How does a protein get a grip on a surface made largely of bare backbone and flexible positive charges? That is the problem posed by this site on a ComEA family DNA-binding protein from Microbacteriaceae, where glycine-containing loops run between helices, with arginine and lysine side chains close by.

Target sequence: MHVVGEVRSPGVVELEPGARVAAAIEAAGGATETAVLAGVNLARVVSDGEQILVPNADQVVAQHPGVAQPLSPGDGRINLNTADAQALETLPRVGPALALRIIEWREANGGFASVDQLLDVSGIGQKTFEQLRESVTV

The starting design was a helical minibinder of 88 residues: SNYMEMVRLEVLNPIDYIMKGDPELLKENYKEIEKKLKGLSAKDLEEIVDELDDLADKVDKLRGKGVDYKKVMKEIMKIIDKYVARNQ

Backbone model:
């Protein structure tokens, strides 16, 4: 297991099979005072070879993609520049393939400067754009 | 042409969204879907997008309760095949 981020001793830790994320953090010296543990599922069982990030407040936004958007940045919209594929897939009408194309576009173009640039992503037409525009931000 | 490829992607995106709960079933059918779409006009593809949008709404209502993706794939094919038949 590789533990990184807001822990006192980042690095590789050795855990028994079936160990949970909380045990990995304790093996890495425990969370620092700037850690935001609400951003980590302490109860889940770690996977072999997994990297565990203990986030600070800024990193929590990047780690809670999917079912519920992180409460930052405060308006409930998904940030096109920071969301990972799983967060993008929570958007209306965005499946796995389109989520990857959005990420590929932002990497190729140095990020989104405006929501309107979704129209530059392959396969996003005006109809899909109108369905997305109120759910996203930059 | 690049234009028609972009329009076909506008059909493939909603299919990818609808089938996100069973991506292996989509993968098994993807080449067949692409082949069917290549013969269709932009107008036909736009009409398919509208019907797929309606299907996506129905599937979204079921995602927490269990989706029969084999039946959903059959509905996708039925929608597309309606337009393939019109071009023959």
């Amino acid at each position: 297991m590789h533990v990184v981020g807001e822990v006192r001793s980042p690095g590789v830790v050795e855990l028994e099979p079936g160990a949970r994320v909380a045990a990995a953090i304790e093996a890495a010296g425990g969370a620092t005072e700037t850690a935001v543990l609400a951003g980590v599922n302490l109860a889940r069982v770690v996977s072999d070879g997994e990297q565990i990030l203990v986030p600070n407040a800024d990193q929590v936004v990047a780690q809670h993609p999917g079912v519920a958007q992180p409460l930052s940045p405060g308006d409930g919209r998904i940030n096109l520049n920071t969301a990972d594929a799983q967060a993008l897939e929570t958007l209306p009408r965005v499946g796995p393939a389109l989520a990857l194309r959005i990420i590929e576009w932002r990497e190729a173009n140095g990020g989104f400067a405006s929501v309107d640039q979704l129209l530059d992503v392959s396969g996003i037409g005006q109809k899909t754009f109108e369905q997305l525009r109120e759910s996203v931000t930059v | 042409s690049n234009y028609m490829e972009m329009v076909r992607l506008e059909v493939l995106n909603p299919i990818d969204y609808i089938m996100k709960g069973d991506p292996e079933l989509l993968k098994e059918n993807y080449k067949e879907i692409e082949k069917k779409l290549k013969g269709l006009s932009a107008k036909d593809l736009e009409e398919i997008v509208d019907e797929l949008d309606d299907l996506a709404d129905k599937v979204d209502k079921l995602r927490g309760k269990g989706v029969d993706y084999k039946k959903v794939m059959k509905e996708i094919m039925k929608i597309i095949d309606k337009y393939v038949a019109r071009n023959q």

Residues numbered 89 and above are therefore always the target's. All structures and changes in binding described here were predicted, and none was measured. Each design was made from the parent sequence, meaning the best one so far, and compared with it.

The first mutation, D16N in the binder's first helix, was computed to be unfavorable. Asp16 had rested against the target's Gly95 and Ala97, hydrogen bonding to the Ala97 backbone. With asparagine, the binder could not be placed reliably. Ala97 lies near the start of a helix, where exposed backbone NH groups may prefer a carboxylate to a neutral amide.

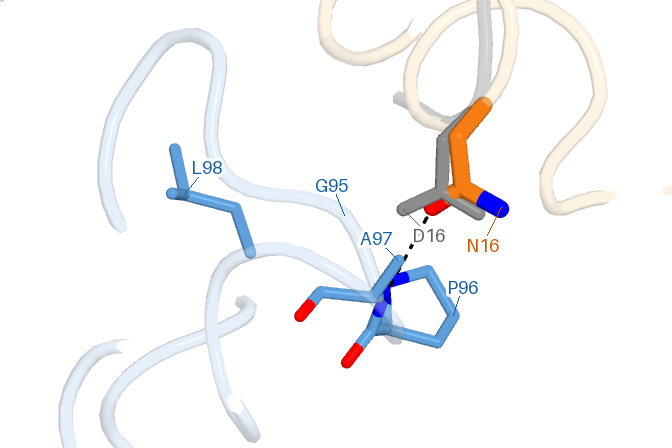
D16N beside target residues Gly95 to Leu98, with the old side chain in gray, the new one in orange and the target in blue. Each close-up shows one of several predicted models, with close polar atoms joined by dashes; the text counts only contacts that most of the models share.

D16W+D50T+D60E came out as strongly unfavorable in the computation. Besides replacing Asp16, it altered two aspartates in the binder's third helix: Asp50, which had formed a salt bridge with the target's Lys127, and Asp60, which had formed one with Arg93. No trustworthy complex emerged, and the loss could not be assigned to any one mutation.

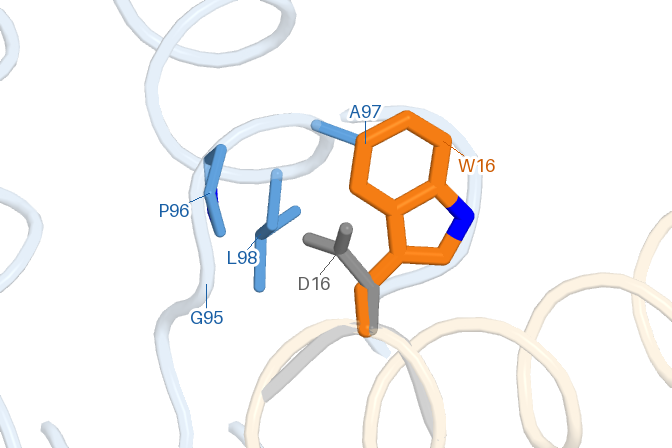
D16W near target Gly95 to Leu98, with the variant laid onto the earlier design's pose.

Y17R, in the first helix, was also computed to be strongly unfavorable. Tyr17 had lain along the target loop formed by Arg93, Val94 and Gly95, whereas the arginine design found no convincing position. A plausible reading is that it traded a useful packing surface for a positive charge close to Arg93.

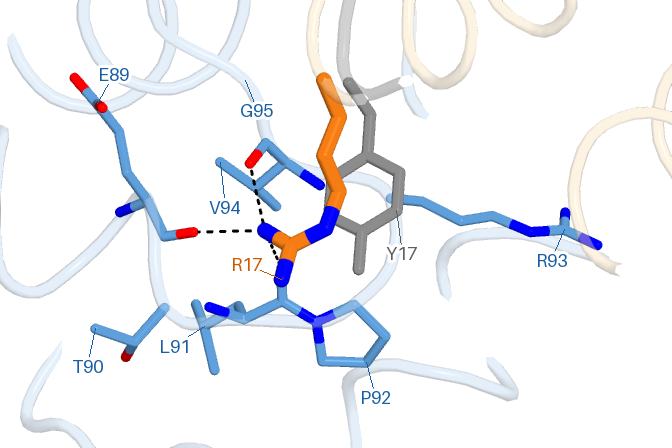
Y17R and the target stretch from Glu89 to Gly95.

In the third helix, A56G was computed to be unfavorable. The methyl group of Ala56 had touched the target's Arg93, and glycine kept no lasting contact. Glycine also tends to destabilize helices, which may have added to the cost.

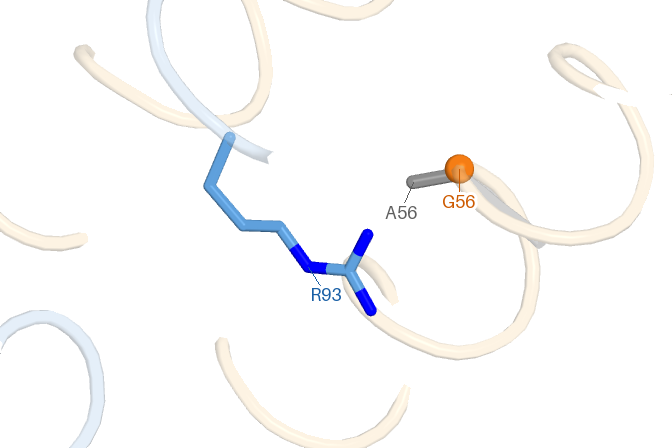
A56G next to the target's Arg93.

The computed effect of D53N, one turn away, was unfavorable too. Asp53 had made a salt bridge and a backbone hydrogen bond with the target's Arg93, leaned on Lys127 and hydrogen bonded to Gln131. Asn53 still hydrogen bonded to Arg93 but lost the salt bridge and both other partners. Since the two side chains are nearly the same size, charge was probably the difference.

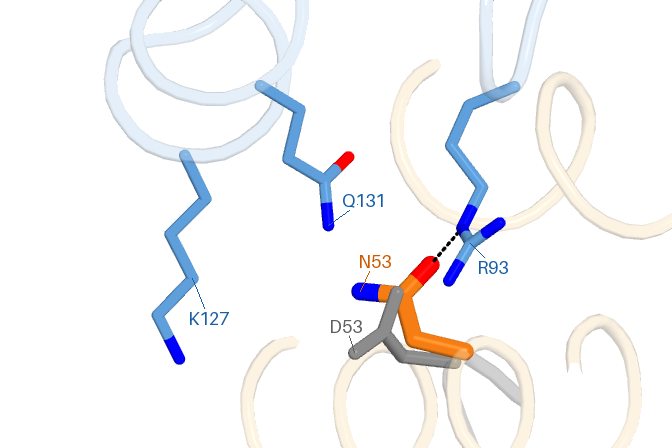
D53N among target Arg93, Lys127 and Gln131.

Y17S was computed to be unfavorable. Serine still met the target's Arg93 and Val94 but no longer reached Gly95, and the binder's Asp53 lost its backbone hydrogen bond to Arg93. Taken with the arginine result, this suggested that a broad aromatic ring helped seat the target loop against the binder.

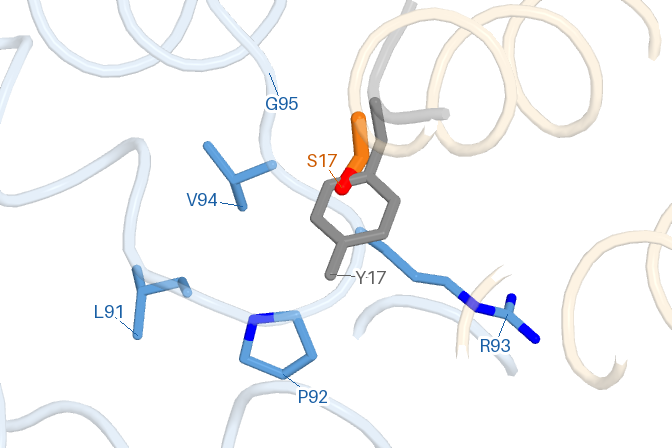
Y17S alongside target Leu91 to Gly95.

For E10D, in the first helix, the computed change was unfavorable. Glu10 had nestled against Gly123 and Gly125 in a second target loop, and the aspartate design gave no dependable binding arrangement. The charge was unchanged, so the shorter reach may have been to blame.

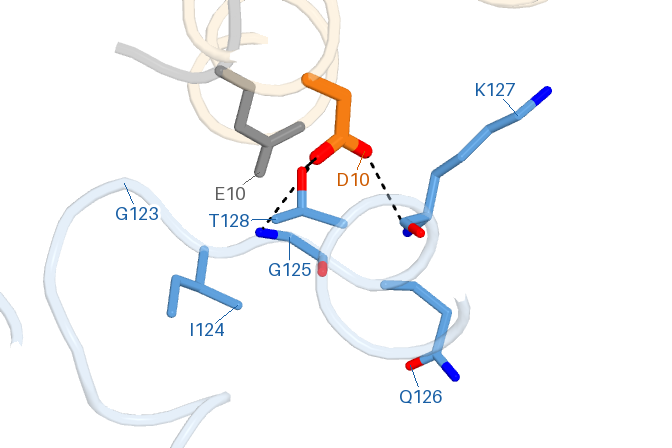
E10D beside target Gly123 to Thr128.

E10F was likewise computed to be unfavorable. A rigid, nonpolar ring replaced the glutamate that had lain against the two target glycines, and the binder's placement became uncertain. Such a ring may be a poor match for exposed polar backbone.

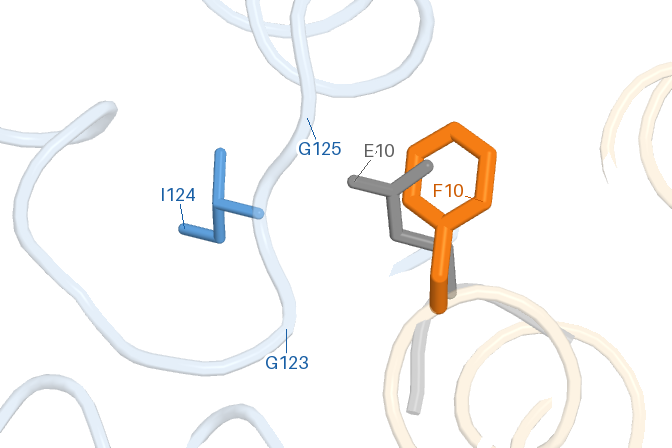
E10F facing target Gly123, Ile124 and Gly125.

E10Q was computed to be about neutral, and the parent sequence kept its glutamate. Gln10 lay against the target's Gly123 and Gly125 just as Glu10 had. Glutamine shares glutamate's length and polar tip, so the negative charge itself appeared dispensable here.

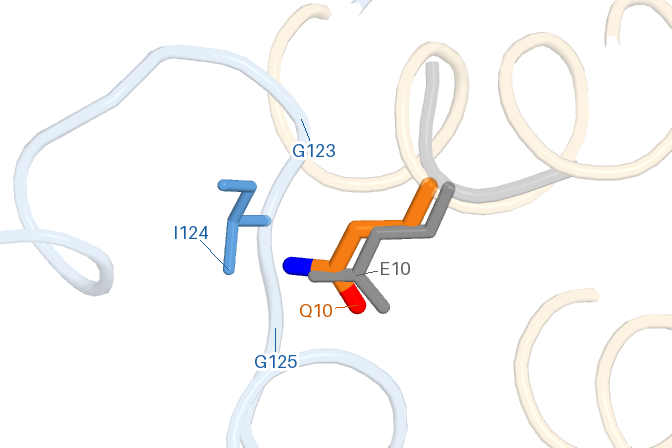
E10Q with the target's Gly123, Ile124 and Gly125.

The combination D16F+D53E+A56Q was computed to be strongly unfavorable. It removed the carboxylate that had bonded to the target's Ala97 backbone and enlarged two binder side chains that had met Arg93. Lost hydrogen bonding and crowding were both possible causes, but there was no reliable structure to check them against.

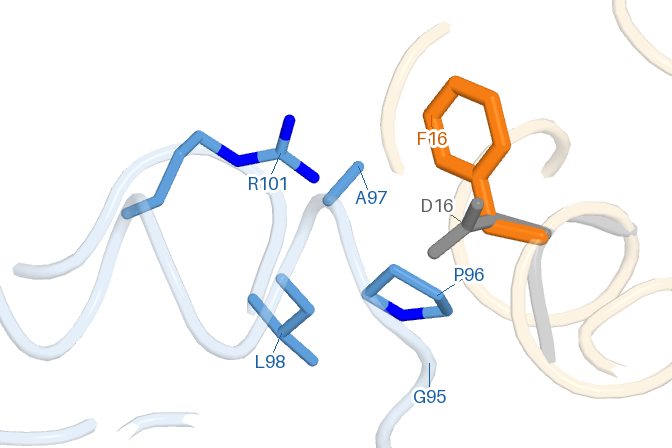
D16F near target Gly95 to Leu98 and Arg101, with the variant superimposed on the earlier design's pose.

E10N gave an unfavorable computed result. Where Glu10 had fitted against the target's glycine loop, asparagine left the complex poorly defined. Both shorter side chains had now fared worse while glutamine had been tolerated, which strengthened the case for reach over charge.

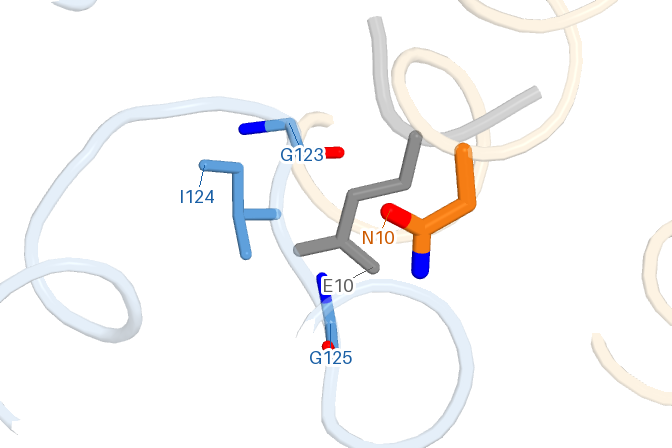
E10N close to target Gly123, Ile124 and Gly125.

N13F, in the first helix, was computed to be favorable. Asn13 had touched the target's Leu98 and hydrogen bonded to Arg101 and the Gly123 backbone. Phe13 gave up those bonds and spread across Ala97, Leu98, Arg101 and Gly123, while the binder's Asp16 lost contact with Gly95. Hydrogen bonds near a surface compete with water, so covering this partly nonpolar patch was probably worth more. N13F entered the parent sequence.

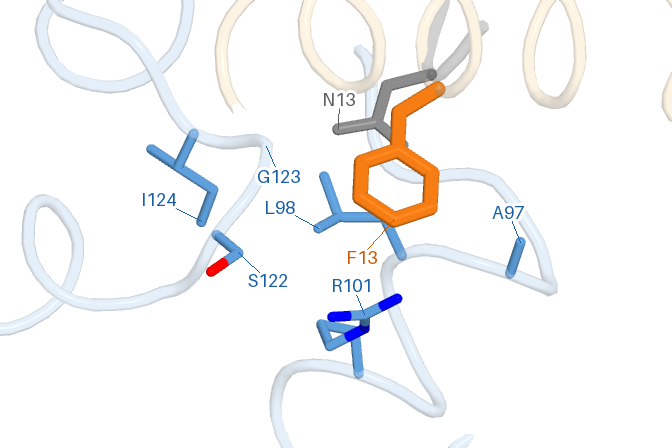
N13F amid target Ala97, Leu98, Arg101 and Gly123.

Next door, P14Q was computed to be favorable and was carried forward as well. Pro14 had made no persistent target contact, whereas Gln14 rested on Arg93 and hydrogen bonded to its backbone. The binder's Glu10 also exchanged its Gly125 contact for a hydrogen bond to Thr128. Beyond these contacts, removing a proline from within the first helix may have steadied it.

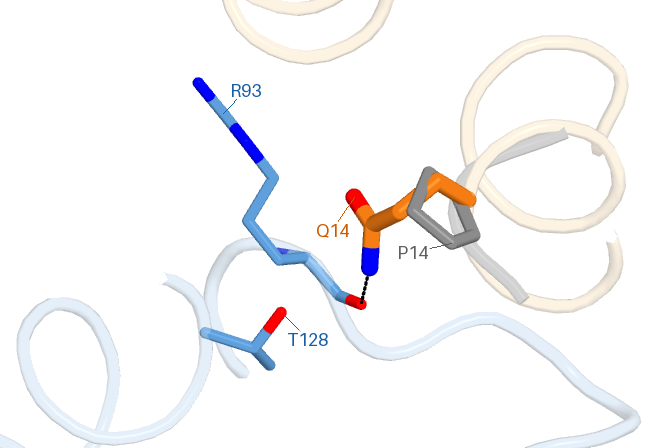
P14Q with target Arg93 and Thr128.

L9F+F13I+D57Y was computed to be strongly unfavorable. In the first helix, Leu9 had sat against the target's Ser122, while Phe9 only grazed Arg101 and Gly123. Ile13 kept most of the phenylalanine's partners but lost Arg101. In the third helix, Tyr57 merely brushed Arg93, where Asp57 had formed a salt bridge. The binder's Gln14 also let go of Arg93, and Glu10 of Thr128. With losses so widespread, no single mutation could be blamed.

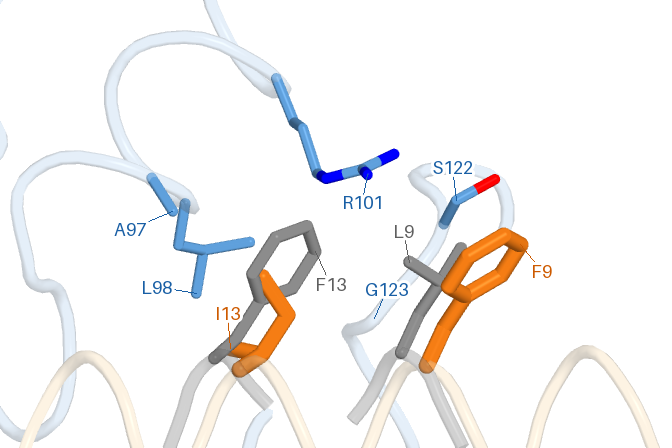
F13I and L9F near target Ala97, Leu98, Arg101, Ser122 and Gly123.

K20R, in the loop after the first helix, left computed binding essentially unchanged and was not adopted. Lys20 had touched the target's Pro96. Arg20 kept that contact and added hydrogen bonds to the backbones of Glu89 and Val94. The contacts did not explain why the extra bonds brought no gain.

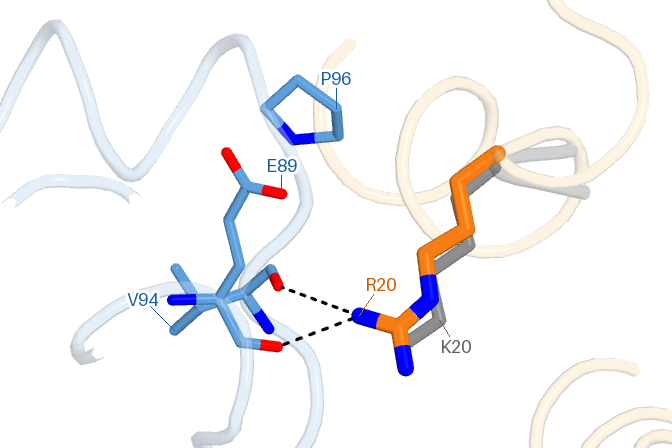
K20R beside target Glu89, Val94 and Pro96.

M6N+K20R+V72A was computed to be favorable and became the parent sequence. Arg20 again bonded to the target backbone at Glu89 and Val94, this time forming a salt bridge with Glu89 and leaving Pro96. In the first helix, Met6 had skimmed Ser122, Gly123 and Ile124, and Asn6 skimmed only the first two. Position 72, in the fourth helix, had no stable target contact before or after. The salt bridge may have helped, but K20R alone had been neutral, so the credit went to the combination.

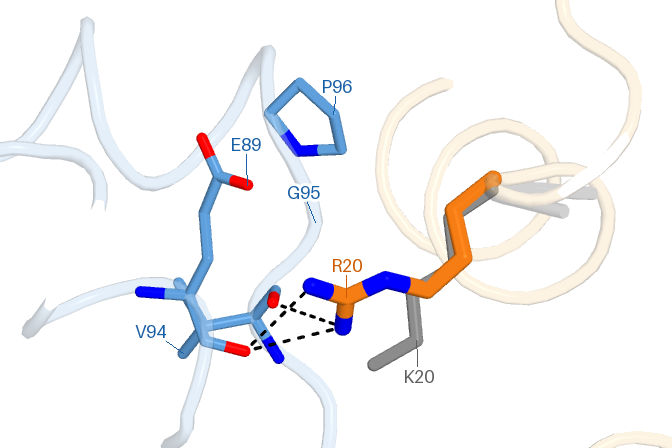
K20R with target Glu89, Val94, Gly95 and Pro96.

The computation found Q14R unfavorable. Arg14 hydrogen bonded to the target's Thr128 and Gln131, but it gave up glutamine's hold on Arg93 and put a positive charge beside that residue. Elsewhere, the binder's Leu9 gained contact with Gly123, and Asp53 stopped packing against Lys127. Repulsion and the lost backbone bond probably outweighed the gains.

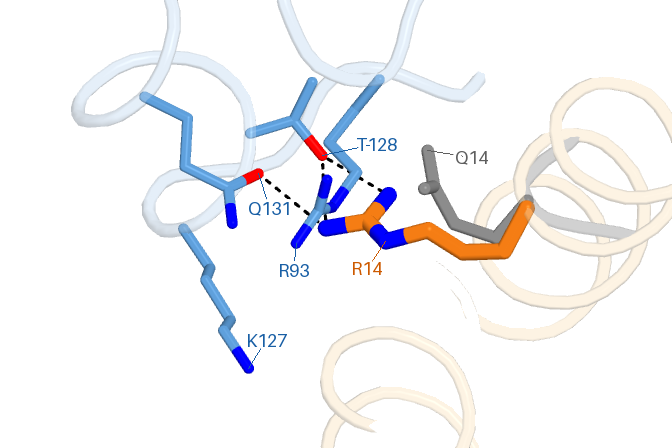
Q14R among target Arg93, Lys127, Thr128 and Gln131, with the old binder laid onto the new pose.

E10F, now made in the updated parent sequence, was computed to be strongly unfavorable. Glu10 had lain against the target's Gly123, whereas Phe10 settled on Thr128. The binder's Gln14 no longer packed against Arg93, and Asp53 lost its backbone hydrogen bond to Arg93 and its packing with Lys127. Accommodating the ring seemed to disturb the interface well beyond position 10.

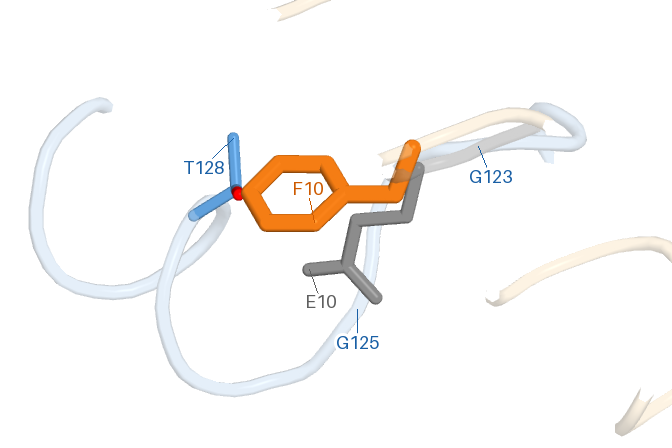
E10F near target Gly123, Gly125 and Thr128.

The best design overall was M6N+N13F+P14Q+K20R+V72A. Its predicted binding was far more favorable than that of the starting design, and its interface was modelled with confidence.

Final sequence: SNYMENVRLEVLFQIDYIMRGDPELLKENYKEIEKKLKGLSAKDLEEIVDELDDLADKVDKLRGKGVDYKKAMKEIMKIIDKYVARNQ

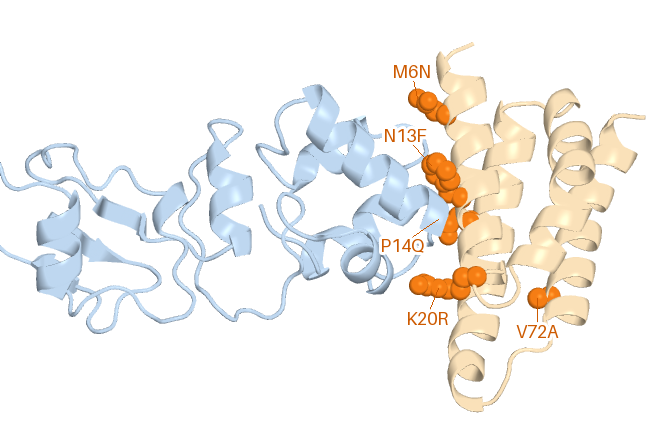
The whole final complex, with the target in pale blue, the binder in pale orange and the side chains that differ from the start as orange spheres.

Taken together, the predictions favored a binder that met this target's charges with one helix and fitted its shape with another. On the third helix, that meant Asp53, Asp57 and Asp60 around the target's Arg93, Asp50 and Asp53 paired with Lys127, and alanine rather than glycine at position 56. Of those acids, only Asp53 was changed on its own, and its charge appeared to matter.

On the first helix, the predictions favored aromatic rings at position 13, over the target's Ala97, Leu98 and Arg101, and at position 17, along Arg93 to Gly95. Exposed target backbone was best met by polar side chains: glutamate or glutamine at 10, glutamine at 14 and aspartate at 16. Arginine at binder position 20 reached the target's Glu89, though it was part of a gain only alongside M6N+V72A. The changes to avoid were a positive charge near Arg93 at binder positions 14 or 17, a small side chain at 17, a shorter or aromatic one at 10, and loss of the negative charge at 16 or 53.